Mutating a minibinder against the VapC45 PIN like domain-containing protein

Target sequence: MIIGFDYWQVLSHYPDEISTLEAALFQDHETHFISAVGNSRRGSVTAEVLKIIPEFDPENVHEVVFKHARESPELKLAKCKELGITMFFDDRTDVVDLLNQNGVLAFRVPRKKRGQSDIDAERK

Starting minibinder: GAEKLKEELLKIAGDNKNLRKLIKRIKRDADDAKKLEKLINAIKKEKDIAEAVKLVEKSGFSERVRGMLGRFVIMYHPATQ

The two are predicted to dock like this:
Amino acid sequence: MIIGFDYWQVLSHYPDEISTLEAALFQDHETHFISAVGNSRRGSVTAEVLKIIPEFDPENVHEVVFKHARESPELKLAKCKELGITMFFDDRTDVVDLLNQNGVLAFRVPRKKRGQSDIDAERK
Amino acid sequence: GAEKLKEELLKIAGDNKNLRKLIKRIKRDADDAKKLEKLINAIKKEKDIAEAVKLVEKSGFSERVRGMLGRFVIMYHPATQ
């Protein structure tokens, strides 16, 4: 299987849980991180993933660049299809619903308050 | 040297895609090929996973390289197969 994780509100807010799950899945599966980012934040997600999982392959961290935040669900779906991802973890209901409607088994991660307002403002 | 070690590790990995990619990244990112070769050879001789993990932790490689080597030990060790 090829399995994907969002960064914001997923690895960023559940670093121990998600890193443990990713490590267990890596033994038999391919794992990726996908994050939707505005153009001004390119590269920042890869650095953040490596702070939490230093051994992670940076080539498996994918930043999908949006012009408008509403594009994020479709951009994530397109990346999942490109990579052959069949399972994905995301905090956004609109992303999870779109993925489940399009052949990707998606799980919703509960949002946590850990600088949430600043993070949400930057994710547009 | 380094090319022979890569070929040996890839033979161990066989058709395991993740293990093959991991080996290539370890070879690329480890800054001392002779130190890496000695460590891999010591790990291969070690039957106890806990002792193999200790060898990785005491190796002096970066945190990222040690993390990759830790994944290699868990996936490679015969007692876990």

All structures and outcomes described here are computed predictions, assessed at the binding interface, and none is a measurement.

Step 1. Does p.Glu63Asp/p.Arg71Glu improve predicted complementarity with the target? Result: No, predicted binding worsens. Both mutations lie in the binder's fifth helix, where one shortens an acidic side chain and the other turns a positive charge negative. Neither the starting design nor the variant docks in a reliable position, so contacts cannot explain the loss or assign it to either mutation. The starting design remains the best design so far.

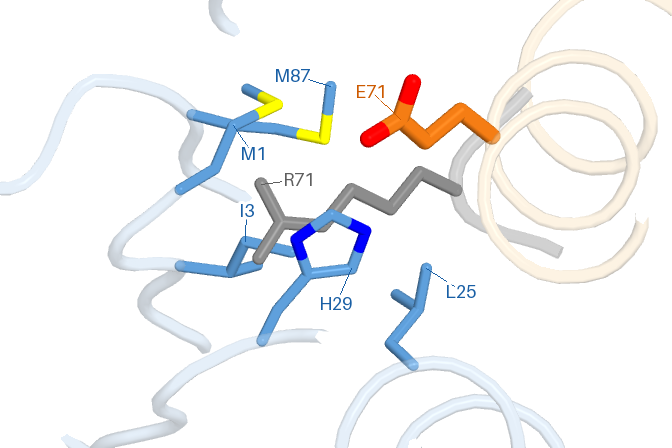
The p.Arg71Glu site near target Met1, Ile3, Leu25, His29 and Met87, with the old binder laid onto the new pose; in close-ups the old side chain is gray, the new one orange and target residues blue. These views use one predicted model apiece and draw its polar contacts as dashes; the text follows the consensus of the predictions, so the two can differ.

Step 2. Set p.Arg64Met/p.Met75Lys against the best design so far: which is predicted to bind more strongly? Result: The best design so far, in the model. The pair removes a positive charge from one part of the fifth helix and adds one further along, in place of a hydrophobic methionine. The binder's placement is uncertain before and after, so the cause is unclear. Both mutations are dropped.

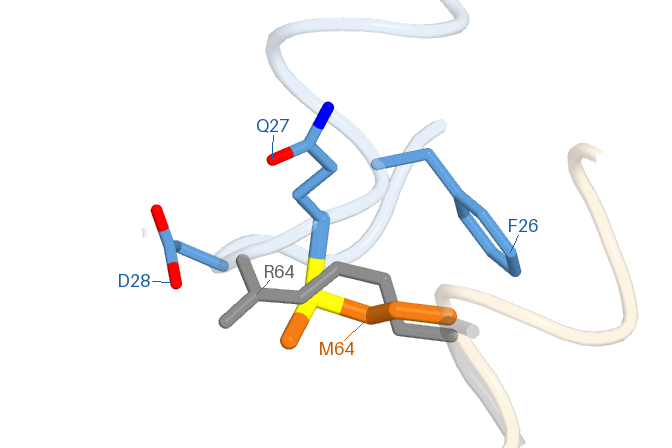
The p.Arg64Met site near target Phe26, Gln27 and Asp28, with the old binder laid onto the new pose.

Step 3. Which label fits the predicted effect of p.Arg64Glu: beneficial, detrimental or neutral? Result: Detrimental to predicted binding. This charge reversal in the fifth helix again leaves the binder without a dependable pose. It hints that an acid suits position 64 less well than arginine, but no contact can be cited in support. Binder Arg64 stays.

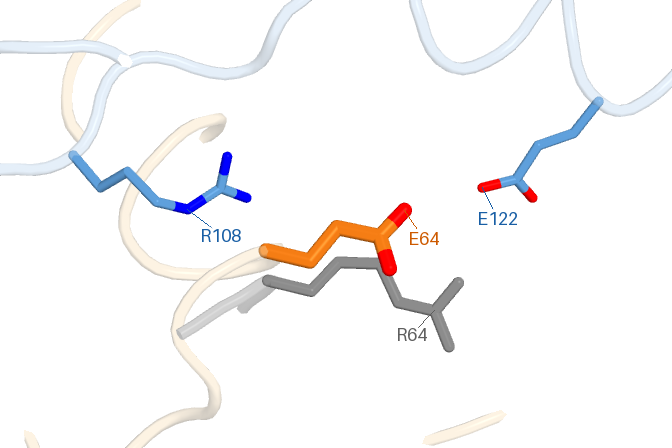
The p.Arg64Glu site near target Arg108 and Glu122, with the old binder laid onto the new pose.

Step 4. Is p.Gly67His expected to weaken or strengthen the binder's grip on the target? Result: It weakens the predicted grip. Histidine puts a bulky ring on the fifth helix where glycine has no side chain. Crowding is conceivable, but neither version docks convincingly enough to show it. The mutation is discarded.

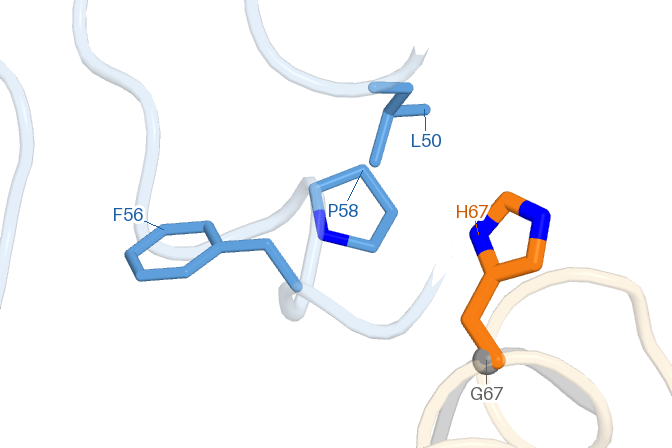
The p.Gly67His site near target Leu50, Phe56 and Pro58, with the old binder laid onto the new pose.

Step 5. Is p.Ala33Pro tolerated without loss of predicted affinity? Result: Yes, and predicted affinity even improves greatly. The binder now settles into a defined pose, yet its new Pro33, in the third helix, makes no lasting contact with the target. The benefit is therefore probably indirect. Proline restricts the backbone and may help set the arrangement of the helices, although the contacts do not establish this. The variant becomes the best design so far.

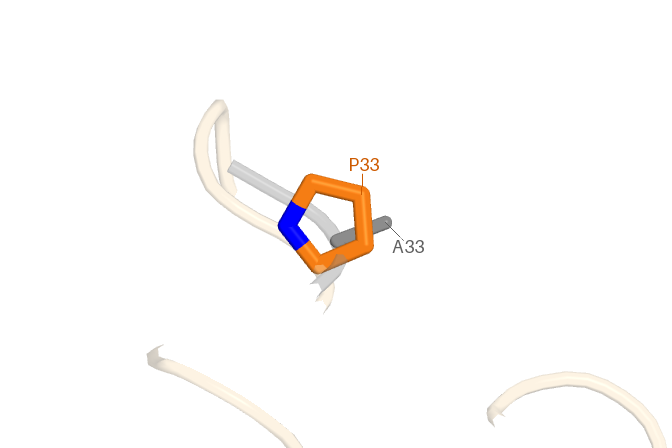
The p.Ala33Pro site, with no target residue close enough to be drawn.

Step 6. After p.Arg64Glu/p.Arg71Pro, is the binder predicted to bind more or less avidly? Result: Far less avidly, the model suggests. In the best design so far, binder Arg64 rests against target Pro54 and hydrogen-bonds to its backbone. Binder Arg71 forms salt bridges with target Glu22 and Glu55 and lies against target Phe26 and Glu55.

The variant has no reliable pose. Glutamate cannot donate the hydrogen bond, while proline offers no positive charge and tends to disrupt the middle of a helix. Either mutation could be responsible, and both are rejected.

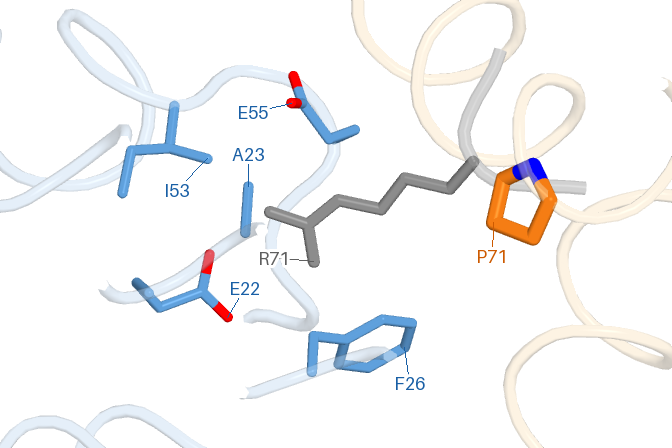
The p.Arg71Pro site near target Glu22, Ala23, Phe26, Ile53 and Glu55, with the variant laid onto the earlier design's pose.

Step 7. Does p.Arg25Met give a better modelled fit to the target? Result: No, predicted binding worsens. From the second helix, binder Arg25 hydrogen-bonds to the backbone of target Glu55 and Phe56 and leans on target Asp57. Methionine keeps the packing against Asp57 but has no side-chain donor for the hydrogen bonds. Binder Lys21 gains a salt bridge with that same aspartate, apparently too little to compensate. This target loop seems to need hydrogen-bond donors as well as a long side chain, and Arg25 is retained.

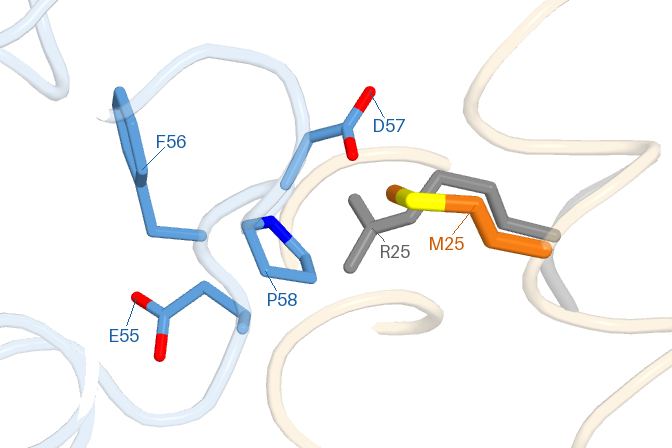
The p.Arg25Met site beside target Glu55, Phe56, Asp57 and Pro58.

Step 8. Compare p.Gly67Ala with the best design so far: which should bind more strongly? Result: The best design so far, by a wide predicted margin. Binder Gly67 only grazes target Glu55, yet adding a methyl group leaves the complex without a trustworthy pose. Alanine normally suits a helix better than glycine does, so the likelier problem is space: the fifth helix may approach the target too closely here to admit a side chain. That would also fit the histidine result in step 4, uncertain as those poses are. Glycine stays.

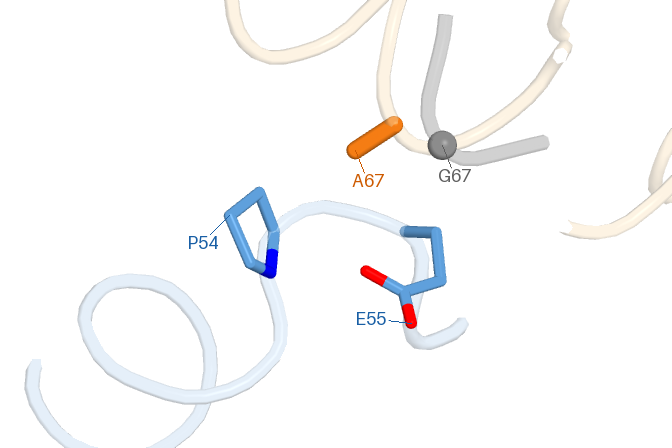
The p.Gly67Ala site beside target Pro54 and Glu55.

Step 9. Is p.Arg71Glu/p.Ile74Arg predicted to be beneficial, detrimental or neutral? Result: Strongly detrimental in the prediction. Before the change, binder Arg71 pairs with target Glu22 and Glu55, and binder Ile74 just brushes target Gln27. Afterwards the binder has no well-defined placement. An acid facing those glutamates would be expected to repel them, and an arginine one helical turn away evidently cannot rescue the design. The separate effect of p.Ile74Arg is unknown, and neither mutation is kept.

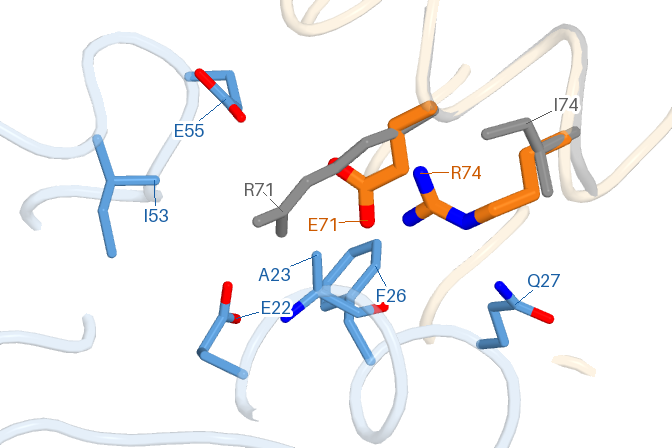
The p.Arg71Glu/p.Ile74Arg sites near target Glu22, Ala23, Phe26, Gln27, Ile53 and Glu55, with the variant laid onto the earlier design's pose.

Step 10. Would p.Met68Asn loosen or tighten the modelled hold on the target? Result: It loosens the predicted hold considerably. Binder Met68, in the fifth helix, packs against target Glu55, and with asparagine the docking becomes unreliable. A glutamate has a nonpolar stem that a long, flexible methionine can cover. Asparagine is shorter, more polar and less comfortable in a helix, any of which might contribute. Met68 remains.

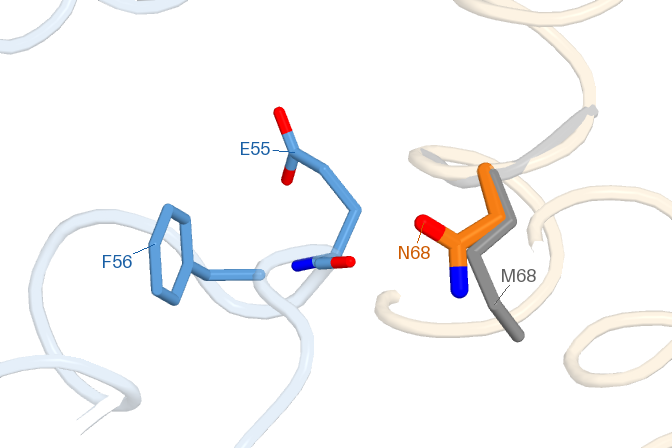
The p.Met68Asn site near target Glu55 and Phe56, with the variant laid onto the earlier design's pose.

Step 11. Can the binder take p.Met75Leu/p.Pro78Lys without losing predicted affinity? Result: Yes, and predicted affinity rises greatly. Binder Leu75 nestles against target Phe26 and Gln27, as the methionine did. Binder Pro78 had no persistent partner, whereas Lys78 forms a salt bridge with target Asp28. Elsewhere, binder Leu22 now packs against target Phe26, and binder Ile74 against target Gln27.

The new charge pair may anchor this end of the fifth helix, and removing proline may let the helix sit more snugly. Since the mutations arrive together, neither can take the credit alone. Both are carried into the new best design so far.

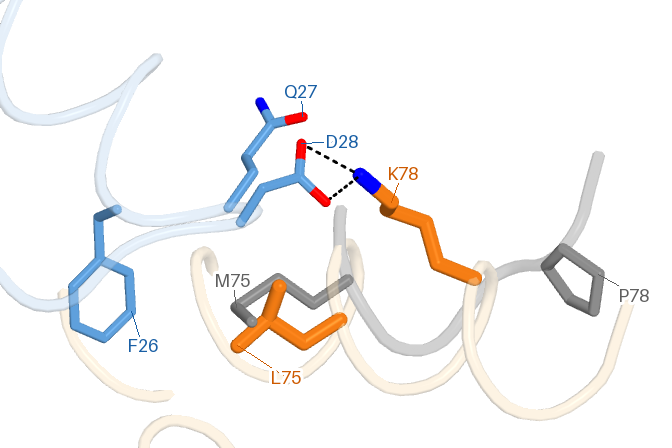
The p.Met75Leu/p.Pro78Lys sites beside target Phe26, Gln27 and Asp28.

Step 12. With p.Lys27Phe, does the modelled binder hold the target more or less avidly? Result: More avidly, according to the prediction. Binder position 27 lies in the second helix and has no stable target contact as either lysine or phenylalanine. The gain at the interface is a hydrogen bond from binder Lys21 to target Asn60. The aromatic ring may adjust how the helix sits, but that link is only an inference. This variant is now the best design so far.

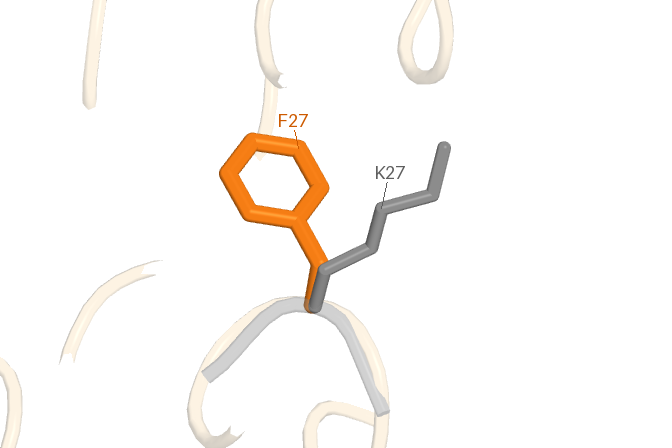
The p.Lys27Phe site, with no target residue near enough to be drawn.

Step 13. Does p.Asn18Gln/p.Leu75Ile improve the predicted match between the two surfaces? Result: No, predicted binding declines. Binder Asn18, in the second helix, hydrogen-bonds to the backbone of target Phe26 and His29 and rests on Phe26. Glutamine preserves these interactions and also reaches target Glu30. Binder Leu75 at this stage packs against target Gln27, while isoleucine touches both Gln27 and Phe26.

The contacts thus do not explain the decline. The longer amide may cost more to hold still, or the β-branched isoleucine may suit the helix less well. Both mutations are set aside.

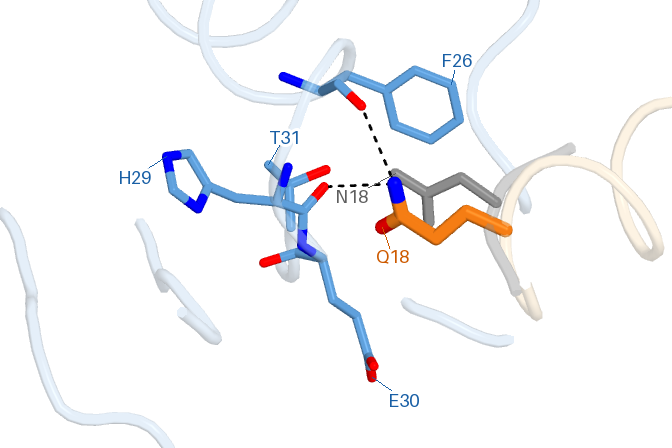
The p.Asn18Gln site beside target Phe26, His29, Glu30 and Thr31.

Step 14. Between p.Arg71Phe and the best design so far, which is the stronger predicted binder? Result: The best design so far is predicted to be much stronger. Binder Arg71 both lies against target Phe26 and forms salt bridges with target Glu22 and Glu55. Phenylalanine could in principle pack on the target's ring, but it offers the acids no counter-charge, and the variant finds no dependable pose. As a lone mutation, it shows that the loss of Arg71 can be costly by itself. The arginine stays.

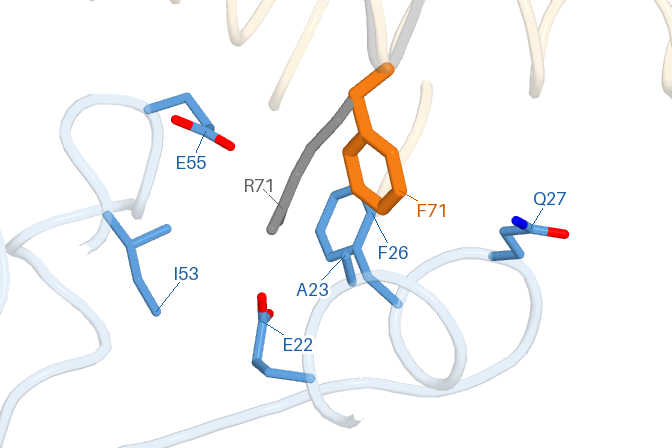
The p.Arg71Phe site near target Glu22, Ala23, Phe26, Gln27, Ile53 and Glu55, with the variant laid onto the earlier design's pose.

Step 15. How should the computed effect of p.Thr80Ser be labelled: beneficial, detrimental or neutral? Result: Neutral for predicted binding. The mutation removes a methyl group near the binder's C-terminus and keeps the hydroxyl. Neither residue engages the target consistently, which probably explains the similar outcome. Thr80 is left in place.

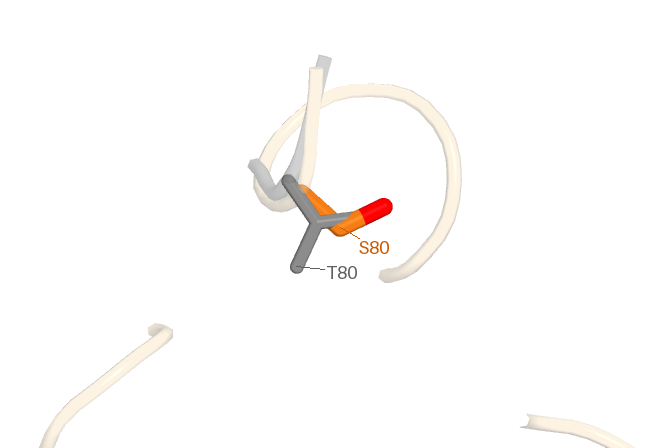
The p.Thr80Ser site, with no target residue close enough to be shown.

Step 16. Does p.Glu63Asp weaken or strengthen the predicted grip? Result: Neither; the predicted grip is essentially unchanged. Binder Glu63 packs against target Pro54, and the shorter aspartate only skims it, so this packing appears to contribute little. The same mutation was part of the losing pair in step 1, which casts suspicion on p.Arg71Glu there, although the background differs. Glu63 is kept.

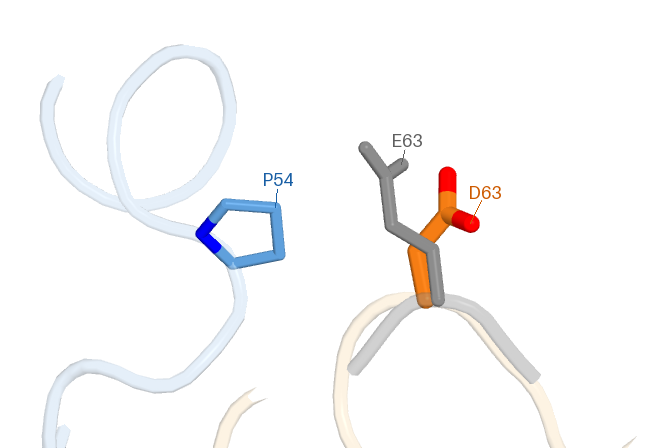
The p.Glu63Asp site beside target Pro54.

Step 17. Is predicted affinity preserved after p.Val56Ile? Result: Yes, it is tolerated with predicted affinity about the same. Binder position 56 belongs to the fourth helix, and neither side chain holds a contact with the target. Both are hydrophobic and β-branched, so the extra carbon is presumably absorbed without disturbing the interface. The best design so far keeps Val56.

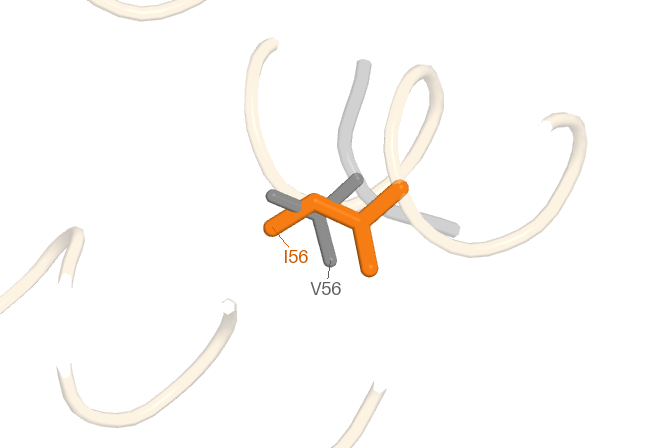
The p.Val56Ile site, with no target residue near enough to be shown.

Step 18. After p.Arg71Tyr, is binding expected to be more or less avid? Result: Much less avid, in the prediction. Tyrosine has a ring for packing and a hydroxyl for hydrogen bonding, but it cannot reproduce the salt bridges from binder Arg71 to target Glu22 and Glu55. The pose again becomes unreliable. Glutamate, proline, phenylalanine and tyrosine all lack arginine's long reach and positive charge, a plausible common reason why every variant at this position falls behind. The mutation is rejected.

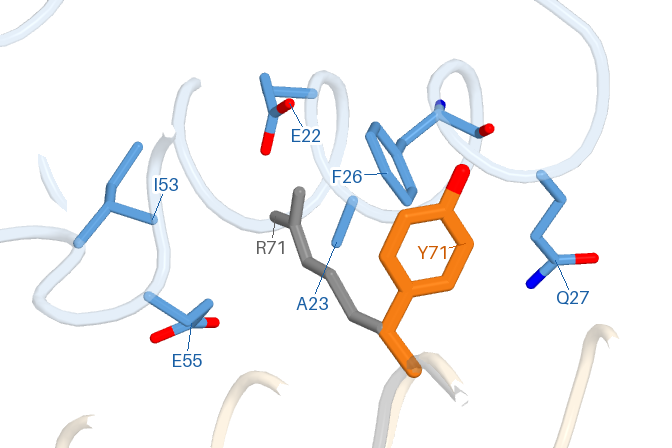
The p.Arg71Tyr site near target Glu22, Ala23, Phe26, Gln27, Ile53 and Glu55, with the variant laid onto the earlier design's pose.

The best design overall is the one from step 12, carrying p.Lys27Phe/p.Ala33Pro/p.Met75Leu/p.Pro78Lys. It is predicted to bind far better than the starting design, and its interface is modelled with confidence.

Final minibinder: GAEKLKEELLKIAGDNKNLRKLIKRIFRDADDPKKLEKLINAIKKEKDIAEAVKLVEKSGFSERVRGMLGRFVILYHKATQ

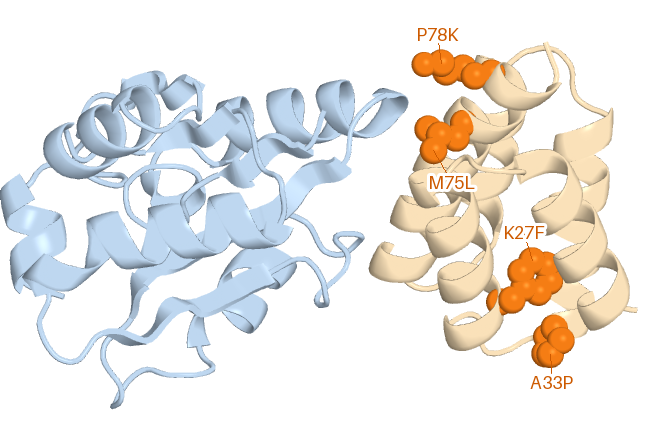
The whole final complex, with the target pale blue, the binder pale orange and the side chains that differ from the start as orange spheres.

Against this target, the predictions favor a binder whose second and fifth helices bring positive charges and hydrogen-bond donors to an acidic surface. The clearest preference is for binder Arg71, which pairs with target Glu22 and Glu55. Binder Lys78 meets target Asp28, and binder Lys21 meets target Asp57 and Asn60. The target's exposed backbone takes hydrogen bonds from binder Arg25 at Glu55 and Phe56, from binder Arg64 at Pro54, and from binder Asn18 at Phe26 and His29.

Among these polar anchors, the models favor hydrophobic side chains: binder Leu22 on target Phe26, binder Ile74 and Leu75 on target Gln27, and binder Met68 on target Glu55. Binder position 67 does best as glycine. Binder Pro33 and Phe27 help predicted binding without steady target contacts, while conservative changes at binder positions 56, 63 and 80 make little difference.

The predictions argue against acidic or aromatic replacements for binder Arg71, an acid at position 64, a side chain without donors at 25, a short polar one at 68 and added bulk at 67. They also disfavor glutamine at 18 combined with isoleucine at 75, even though that pair touches more of the target.